# Designing a minibinder for a VRR-NUC domain protein

The target is a VRR-NUC domain protein from Bacillota.

Target sequence: MVEQEKKVEKAMVRMLWNLGCESYKFVSPNCRGVPDRLFITEEGKVFFAELKTIKGRLSSLQENQIKKLKALKQEVYVIYGMEGVRKFVEDFQNNRLSGTEYR

Starting binder sequence: HLSPEEIRLRRELARRMVEILQRGPAPGQTFESQVRSLTAINEARNAEEMRRVFEELERDFPAPQ

The predicted pose of the binder on its target:
Amino acid sequence: MVEQEKKVEKAMVRMLWNLGCESYKFVSPNCRGVPDRLFITEEGKVFFAELKTIKGRLSSLQENQIKKLKALKQEVYVIYGMEGVRKFVEDFQNNRLSGTEYR
Amino acid sequence: HLSPEEIRLRRELARRMVEILQRGPAPGQTFESQVRSLTAINEARNAEEMRRVFEELERDFPAPQ
Repeated sequence: MVEQEKKVEKAMVRMLWNLGCESYKFVSPNCRGVPDRLFITEEGKVFFAELKTIKGRLSSLQENQIKKLKALKQEVYVIYGMEGVRKFVEDFQNNRLSGTEYR
Repeated sequence: HLSPEEIRLRRELARRMVEILQRGPAPGQTFESQVRSLTAINEARNAEEMRRVFEELERDFPAPQ
């Protein structure tokens, strides 16, 4: 099975939309290494998500930005592959999100 | 804990903040200063605090002229 980062991102957006979440592509012209997307939950909470293929990895810039966001008490998740998406959505739906990485 | 109306207010705050974040920092702002406003949204406990955060966002991150 060929896995593409764009397919992983689209699946995440679609599944969370079905659960009441809004999604926005996050591009910040003056900020490097920001996560790919912002989500707003039905309850109005914001979280950041970086989508990767199962073989993907974070750059140094991405790692540093994620550390900064977490130090500012933000929810940030890194989701690897379609299985990472399925695990994330299951934990999200059951209110048991934890940690940062979903594989 | 939050009423349905308070949840609606927080969603509106969150959407406004997403718009601000997507513009990127204006001169004199940093990405960190924008992200701190997200923390304020998440920590607001009632409608009065949410309205105060709205006022702060409009003051600190006005729409481009």

Every structure here, and every gain, loss or tie in binding, is computed rather than measured.

## Helix 1 and positions away from the interface

Is R10S likely to hurt the interaction with the target? No, predicted binding stays about the same, and the starting design is kept. In binder helix 1, R10 hydrogen-bonds to the backbone of target E43 and lies against target G44 and K45. Serine keeps only the hydrogen bond, and binder I7 loses contact with target E43. Removing a positive charge beside target K45 may offset the lost packing.

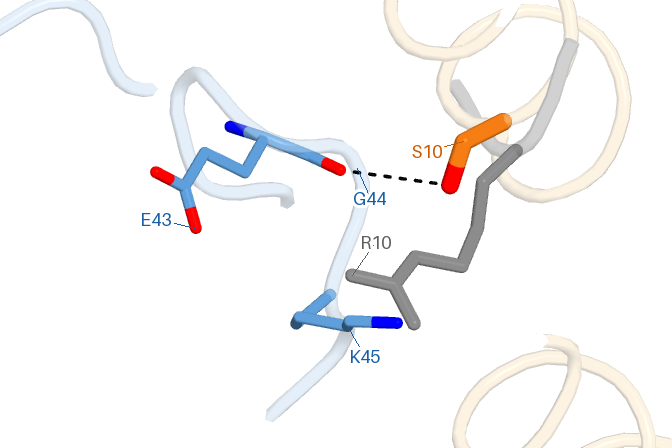
R10S beside target E43, G44 and K45, with the old side chain gray, the new one orange and target residues blue. Only one of the repeated predictions is pictured each time, with dashes for its possible hydrogen bonds; the discussion ignores those that don't recur across predictions.

What does R11H/Q22Y do to affinity? It sharply reduces predicted affinity. Histidine keeps binder R11's hydrogen bonds to the backbone of target T41 and E42, but loses the salt bridge to target E22. Tyrosine gives up binder Q22's hydrogen bond to the backbone of target K25 and only grazes the surface. A ring may fit poorly at either position, but the two effects cannot be separated.

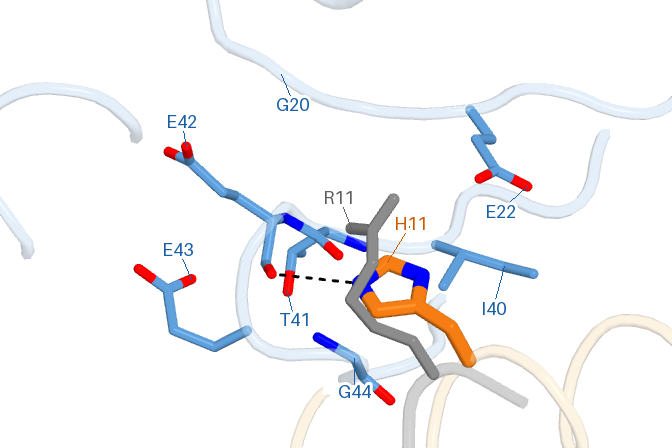
R11H with target E22, T41, E42 and G44.

True or false: E12A/L57I binds about as well as the starting design? False; it is predicted to bind better and becomes the best design so far. Neither binder position, 12 in helix 1 or 57 in helix 3, has a lasting target contact before or after, so the contacts do not explain the gain.

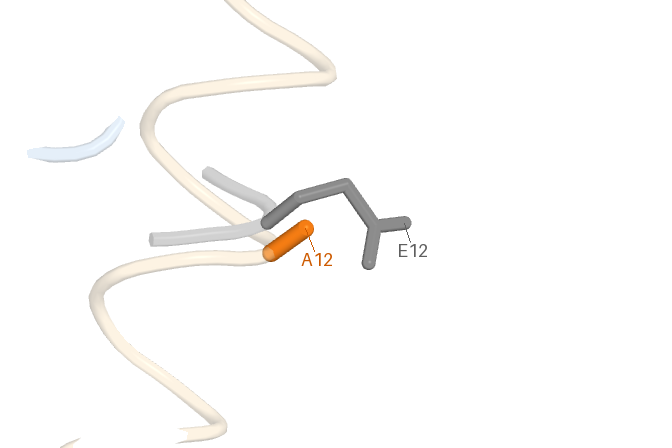
E12A, with no target residue near enough to draw.

Should H1N be expected to weaken binding? No, the modelled interaction is about as strong, and the edit is not kept. Neither histidine nor asparagine steadily engages the target from this end of the binder.

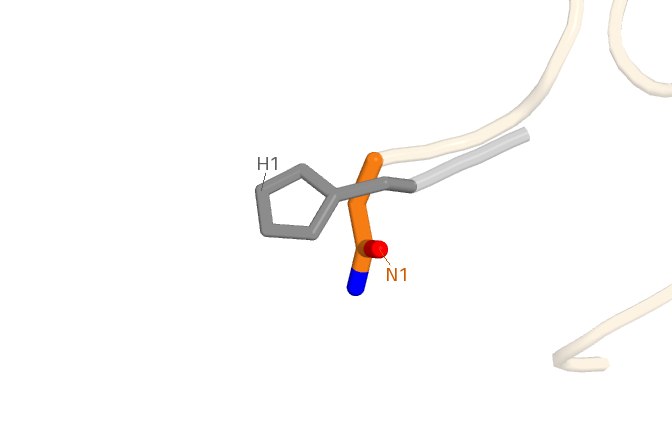
H1N, with no target residue within drawing range.

How does I7R/R10N affect affinity? It leaves predicted affinity about where it was and is not carried forward. The new arginine still touches target E43 and adds a salt bridge to target E42, while asparagine keeps the bond to target E43's backbone. However, binder R11 loses its links to target E22 and T41, so gains and losses may cancel.

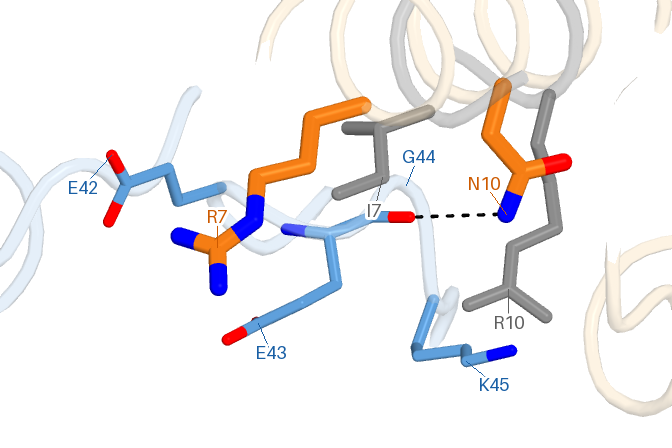
I7R and R10N beside target E42, E43, G44 and K45.

## The hydrophobic patch and its polar rim

Is it true that V18I/V53I and the best design so far bind about equally? No, the variant has better computed binding, and both edits are kept. Binder V18 rests on target Y24 and L38, and isoleucine, one carbon larger, also reaches target I40. It plausibly fills this hydrophobic strand surface more fully. Binder position 53 has no steady target contact either way, though it may still contribute.

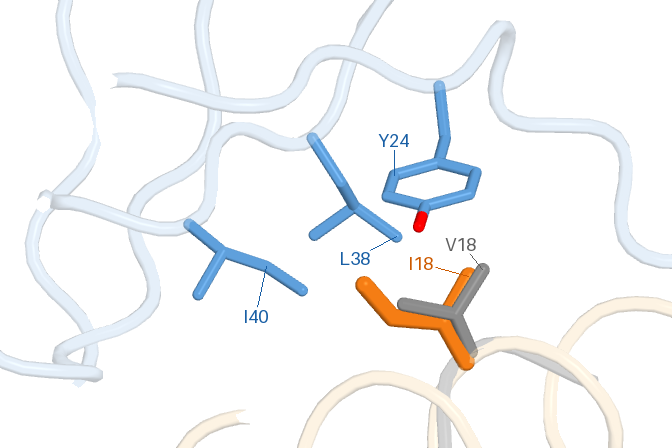
V18I against target Y24, L38 and I40.

Is Q22M likely to harm the interaction? No, binding is predicted to be similar, so glutamine stays. Methionine exchanges the hydrogen bond to target K25's backbone for nonpolar contact with target F26, apparently an even trade.

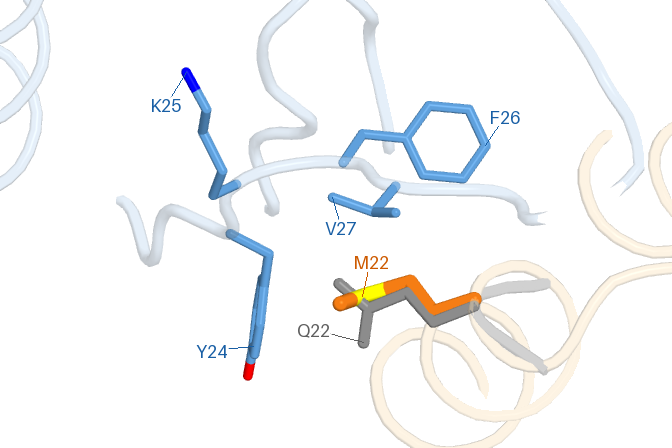
Q22M near target Y24, K25, F26 and V27.

What happens to affinity with I41V? Predicted affinity rises, and the edit joins the best design so far. In binder helix 2, I41 only brushes target G44, and valine has no steady target contact. Binder L38 gains contact with target Q74, so the smaller side chain may let the helix settle more closely.

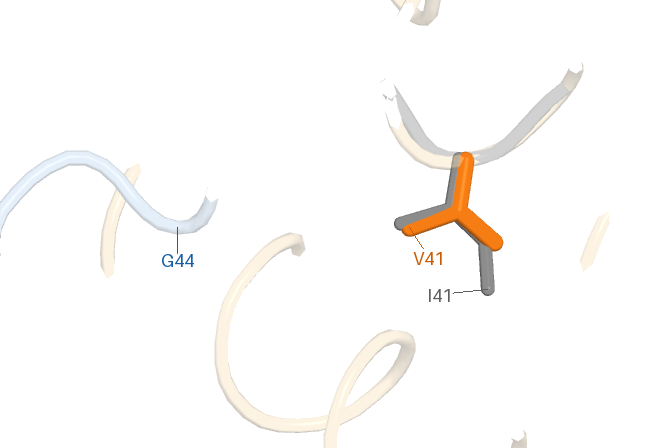
I41V near target G44.

True or false: Q22F/N42Q matches the best design so far? False; it is predicted to bind worse. Phenylalanine replaces a hydrogen bond with packing against target Y24, K25 and F26. Glutamine keeps binder N42's bond to the backbone of target V46 and adds one to that of target G44. Meanwhile, binder L21 and F31 both lose contact with target F26. The new ring may displace them, although neither edit is tested alone.

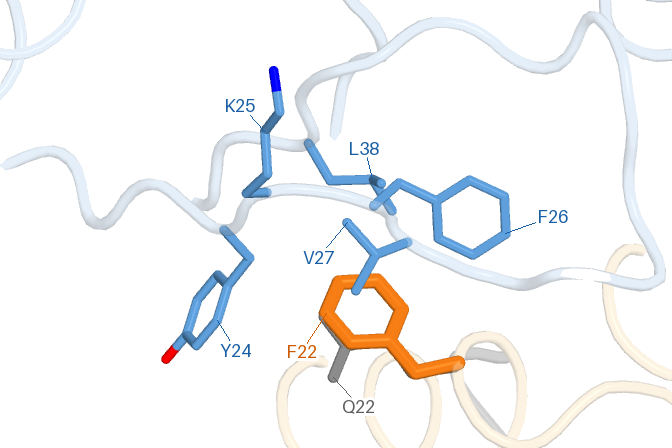
Q22F with target Y24, K25, F26 and V27.

Would R11K hurt the interaction? Probably not: computed binding is about the same, and arginine is retained. Lysine keeps the bond to target E42's backbone but loses the bond to target T41 and the salt bridge with target E22. That bridge therefore seems dispensable, and its loss alone is unlikely to explain R11H/Q22Y.

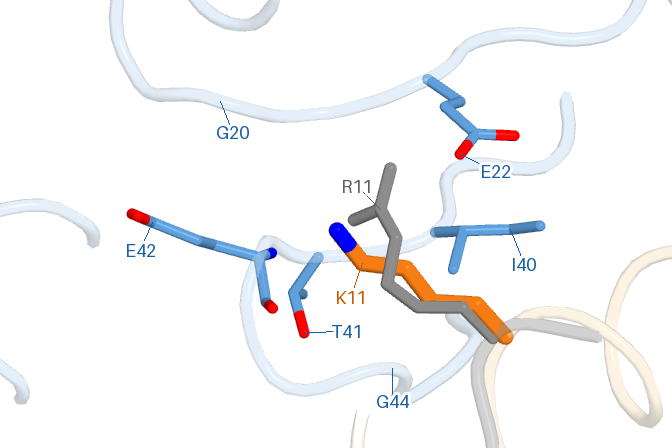
R11K with target E22, T41 and E42.

## Helix 2 and the surface around target Q74

What does R10T/L38Q do to affinity? It lowers predicted affinity greatly. Binder L38 nestles against target V46, F48 and Q74, whereas glutamine holds none of these contacts. Threonine at binder position 10 touches only target G44. Since that position has tolerated other edits, placing a polar group at the leucine's largely hydrophobic site is the likelier cause, though it is not isolated.

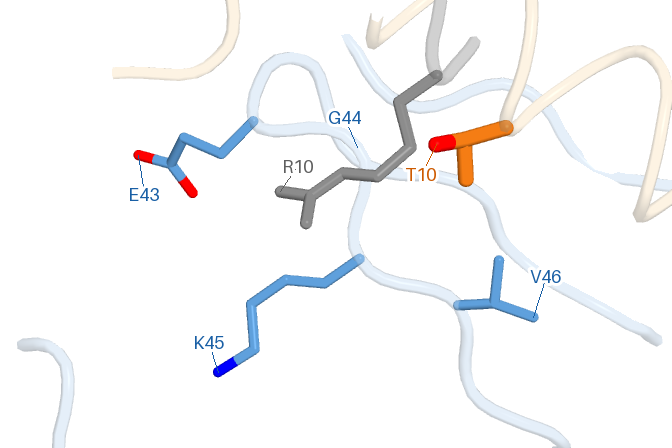
R10T beside target E43, G44, K45 and V46.

Does R36G/L38Y bind about as well as the best design so far? No, its modelled binding is far worse. Glycine removes binder R36's contact with target L72, and tyrosine still meets target V46 and F48 but misses Q74. The salt bridge from binder E43 to target K73 also disappears. Glycine may loosen the helix, tyrosine may be too bulky, or both.

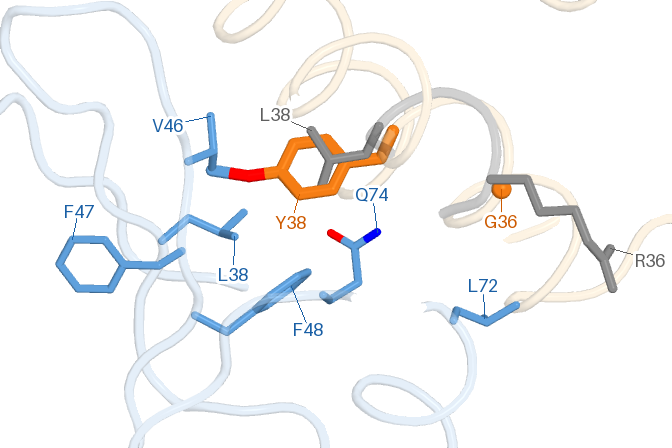
R36G and L38Y with target V46, F48, L72 and Q74.

Is T39V likely to weaken the interaction? Yes, predicted binding is worse. Binder T39 hydrogen-bonds to target Q74 and the backbone of target L72, and leans on target K73. Valine merely skims all three, and binder E43 loses its salt bridge to target K73. A branched side chain with a methyl in place of the hydroxyl seems ill suited to this polar spot.

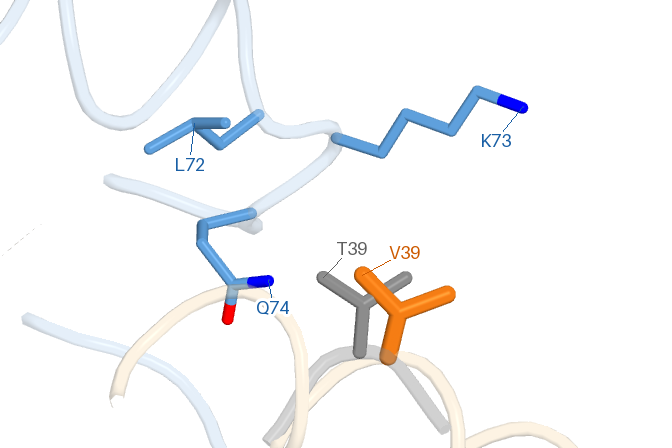
T39V beside target L72, K73 and Q74.

How does R10A/T39A change affinity? Predicted affinity hardly changes, and the edits are not adopted. Both alanines give up hydrogen bonds and make only glancing contact. New contacts may compensate: binder R11 bonds to target G20's backbone, binder I18 reaches target V46, and binder Q22 meets target F26. The hydroxyl of binder T39 thus appears dispensable in this combination.

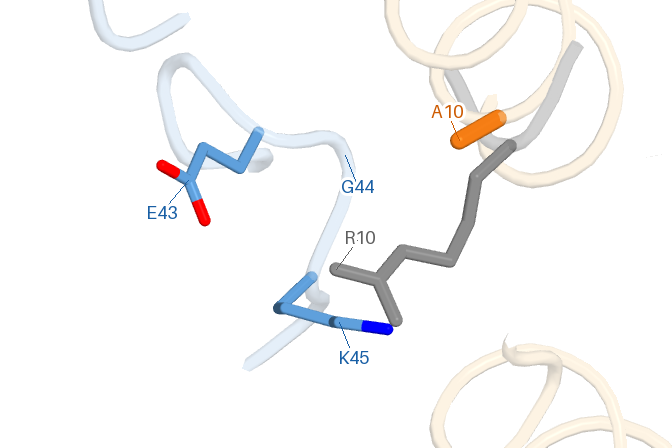
R10A near target E43, G44 and K45.

## The surface around target F26

True or false: R10D/I18F and the best design so far bind about equally? False; the variant is predicted to bind far worse, even though aspartate forms a salt bridge with target K45. The bond to target E43's backbone is lost, and phenylalanine touches target F26 in place of I40. Binder L21 and Q22 also lose their hydrogen bonds to target S28 and K25. The large ring may push this end of helix 1 out of place, but the aspartate could share responsibility.

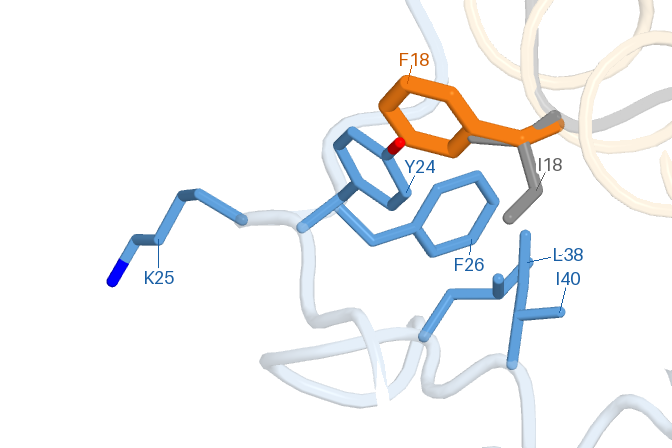
I18F among target Y24, F26, L38 and I40.

Is L21N/F31K likely to hurt binding? Yes, the predicted loss is large. Binder L21 and F31 both cover target F26, and F31 also reaches target C31, V34 and L69. The replacements add hydrogen bonds to target V27's backbone and to target Q65, but lose the links to target S28 and L69. Polar and charged groups are costly to bury against a nonpolar surface, which may outweigh the new bonds. Each edit's share is unknown.

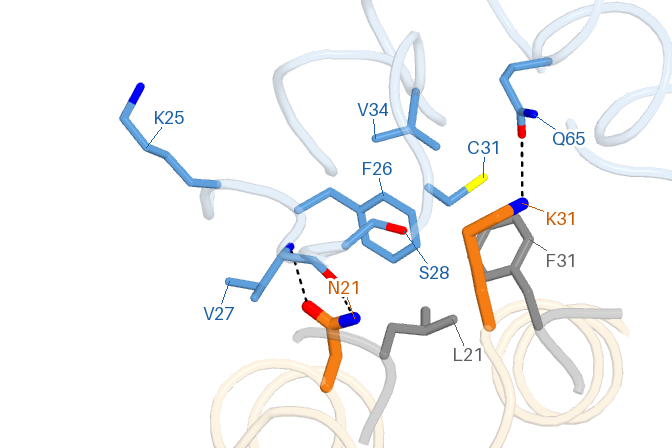
L21N and F31K with target F26, V27, C31, V34 and Q65.

## The whole interface

The best design overall carries E12A/V18I/I41V/V53I/L57I and is predicted to bind far better than the start.

Its sequence: HLSPEEIRLRRALARRMIEILQRGPAPGQTFESQVRSLTAVNEARNAEEMRRIFEEIERDFPAPQ

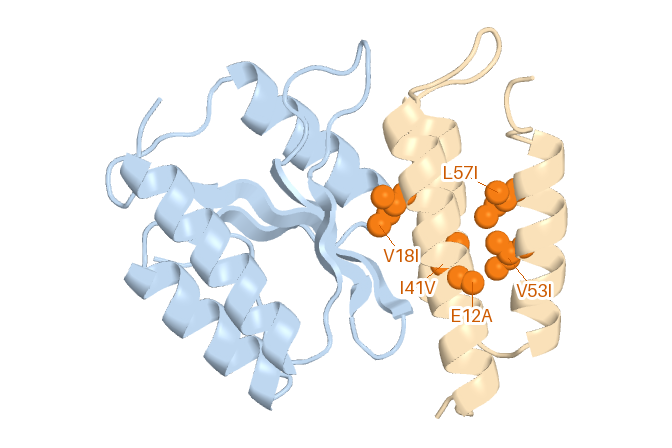
The final complex, with the target pale blue, the binder pale orange and side chains that differ from the start as orange spheres.

The predictions favor a binder with a hydrophobic center. Binder I18 lies on target Y24, L38 and I40, binder L21 and F31 surround target F26, and binder L38 covers target V46 and F48. Variants with polar residues at binder 21, 31 or 38, or aromatic rings at 18 or 38, all fare far worse, although each carries two edits.

At the rim, the predictions are more tolerant. Binder position 10 accepts serine and, in paired edits, asparagine or alanine. Position 11 accepts arginine or lysine, and position 22 glutamine or methionine, while variants with rings at 22 fare worse. At binder 39, threonine is favored over valine. Just off the interface, valine is favored over isoleucine at binder 41, and A12, I53 and I57 are worth retaining, though their individual effects are unknown.

Overall, the predictions favor close-fitting nonpolar side chains in the center, and disfavor trading that fit for extra bulk, hydrogen bonds or salt bridges.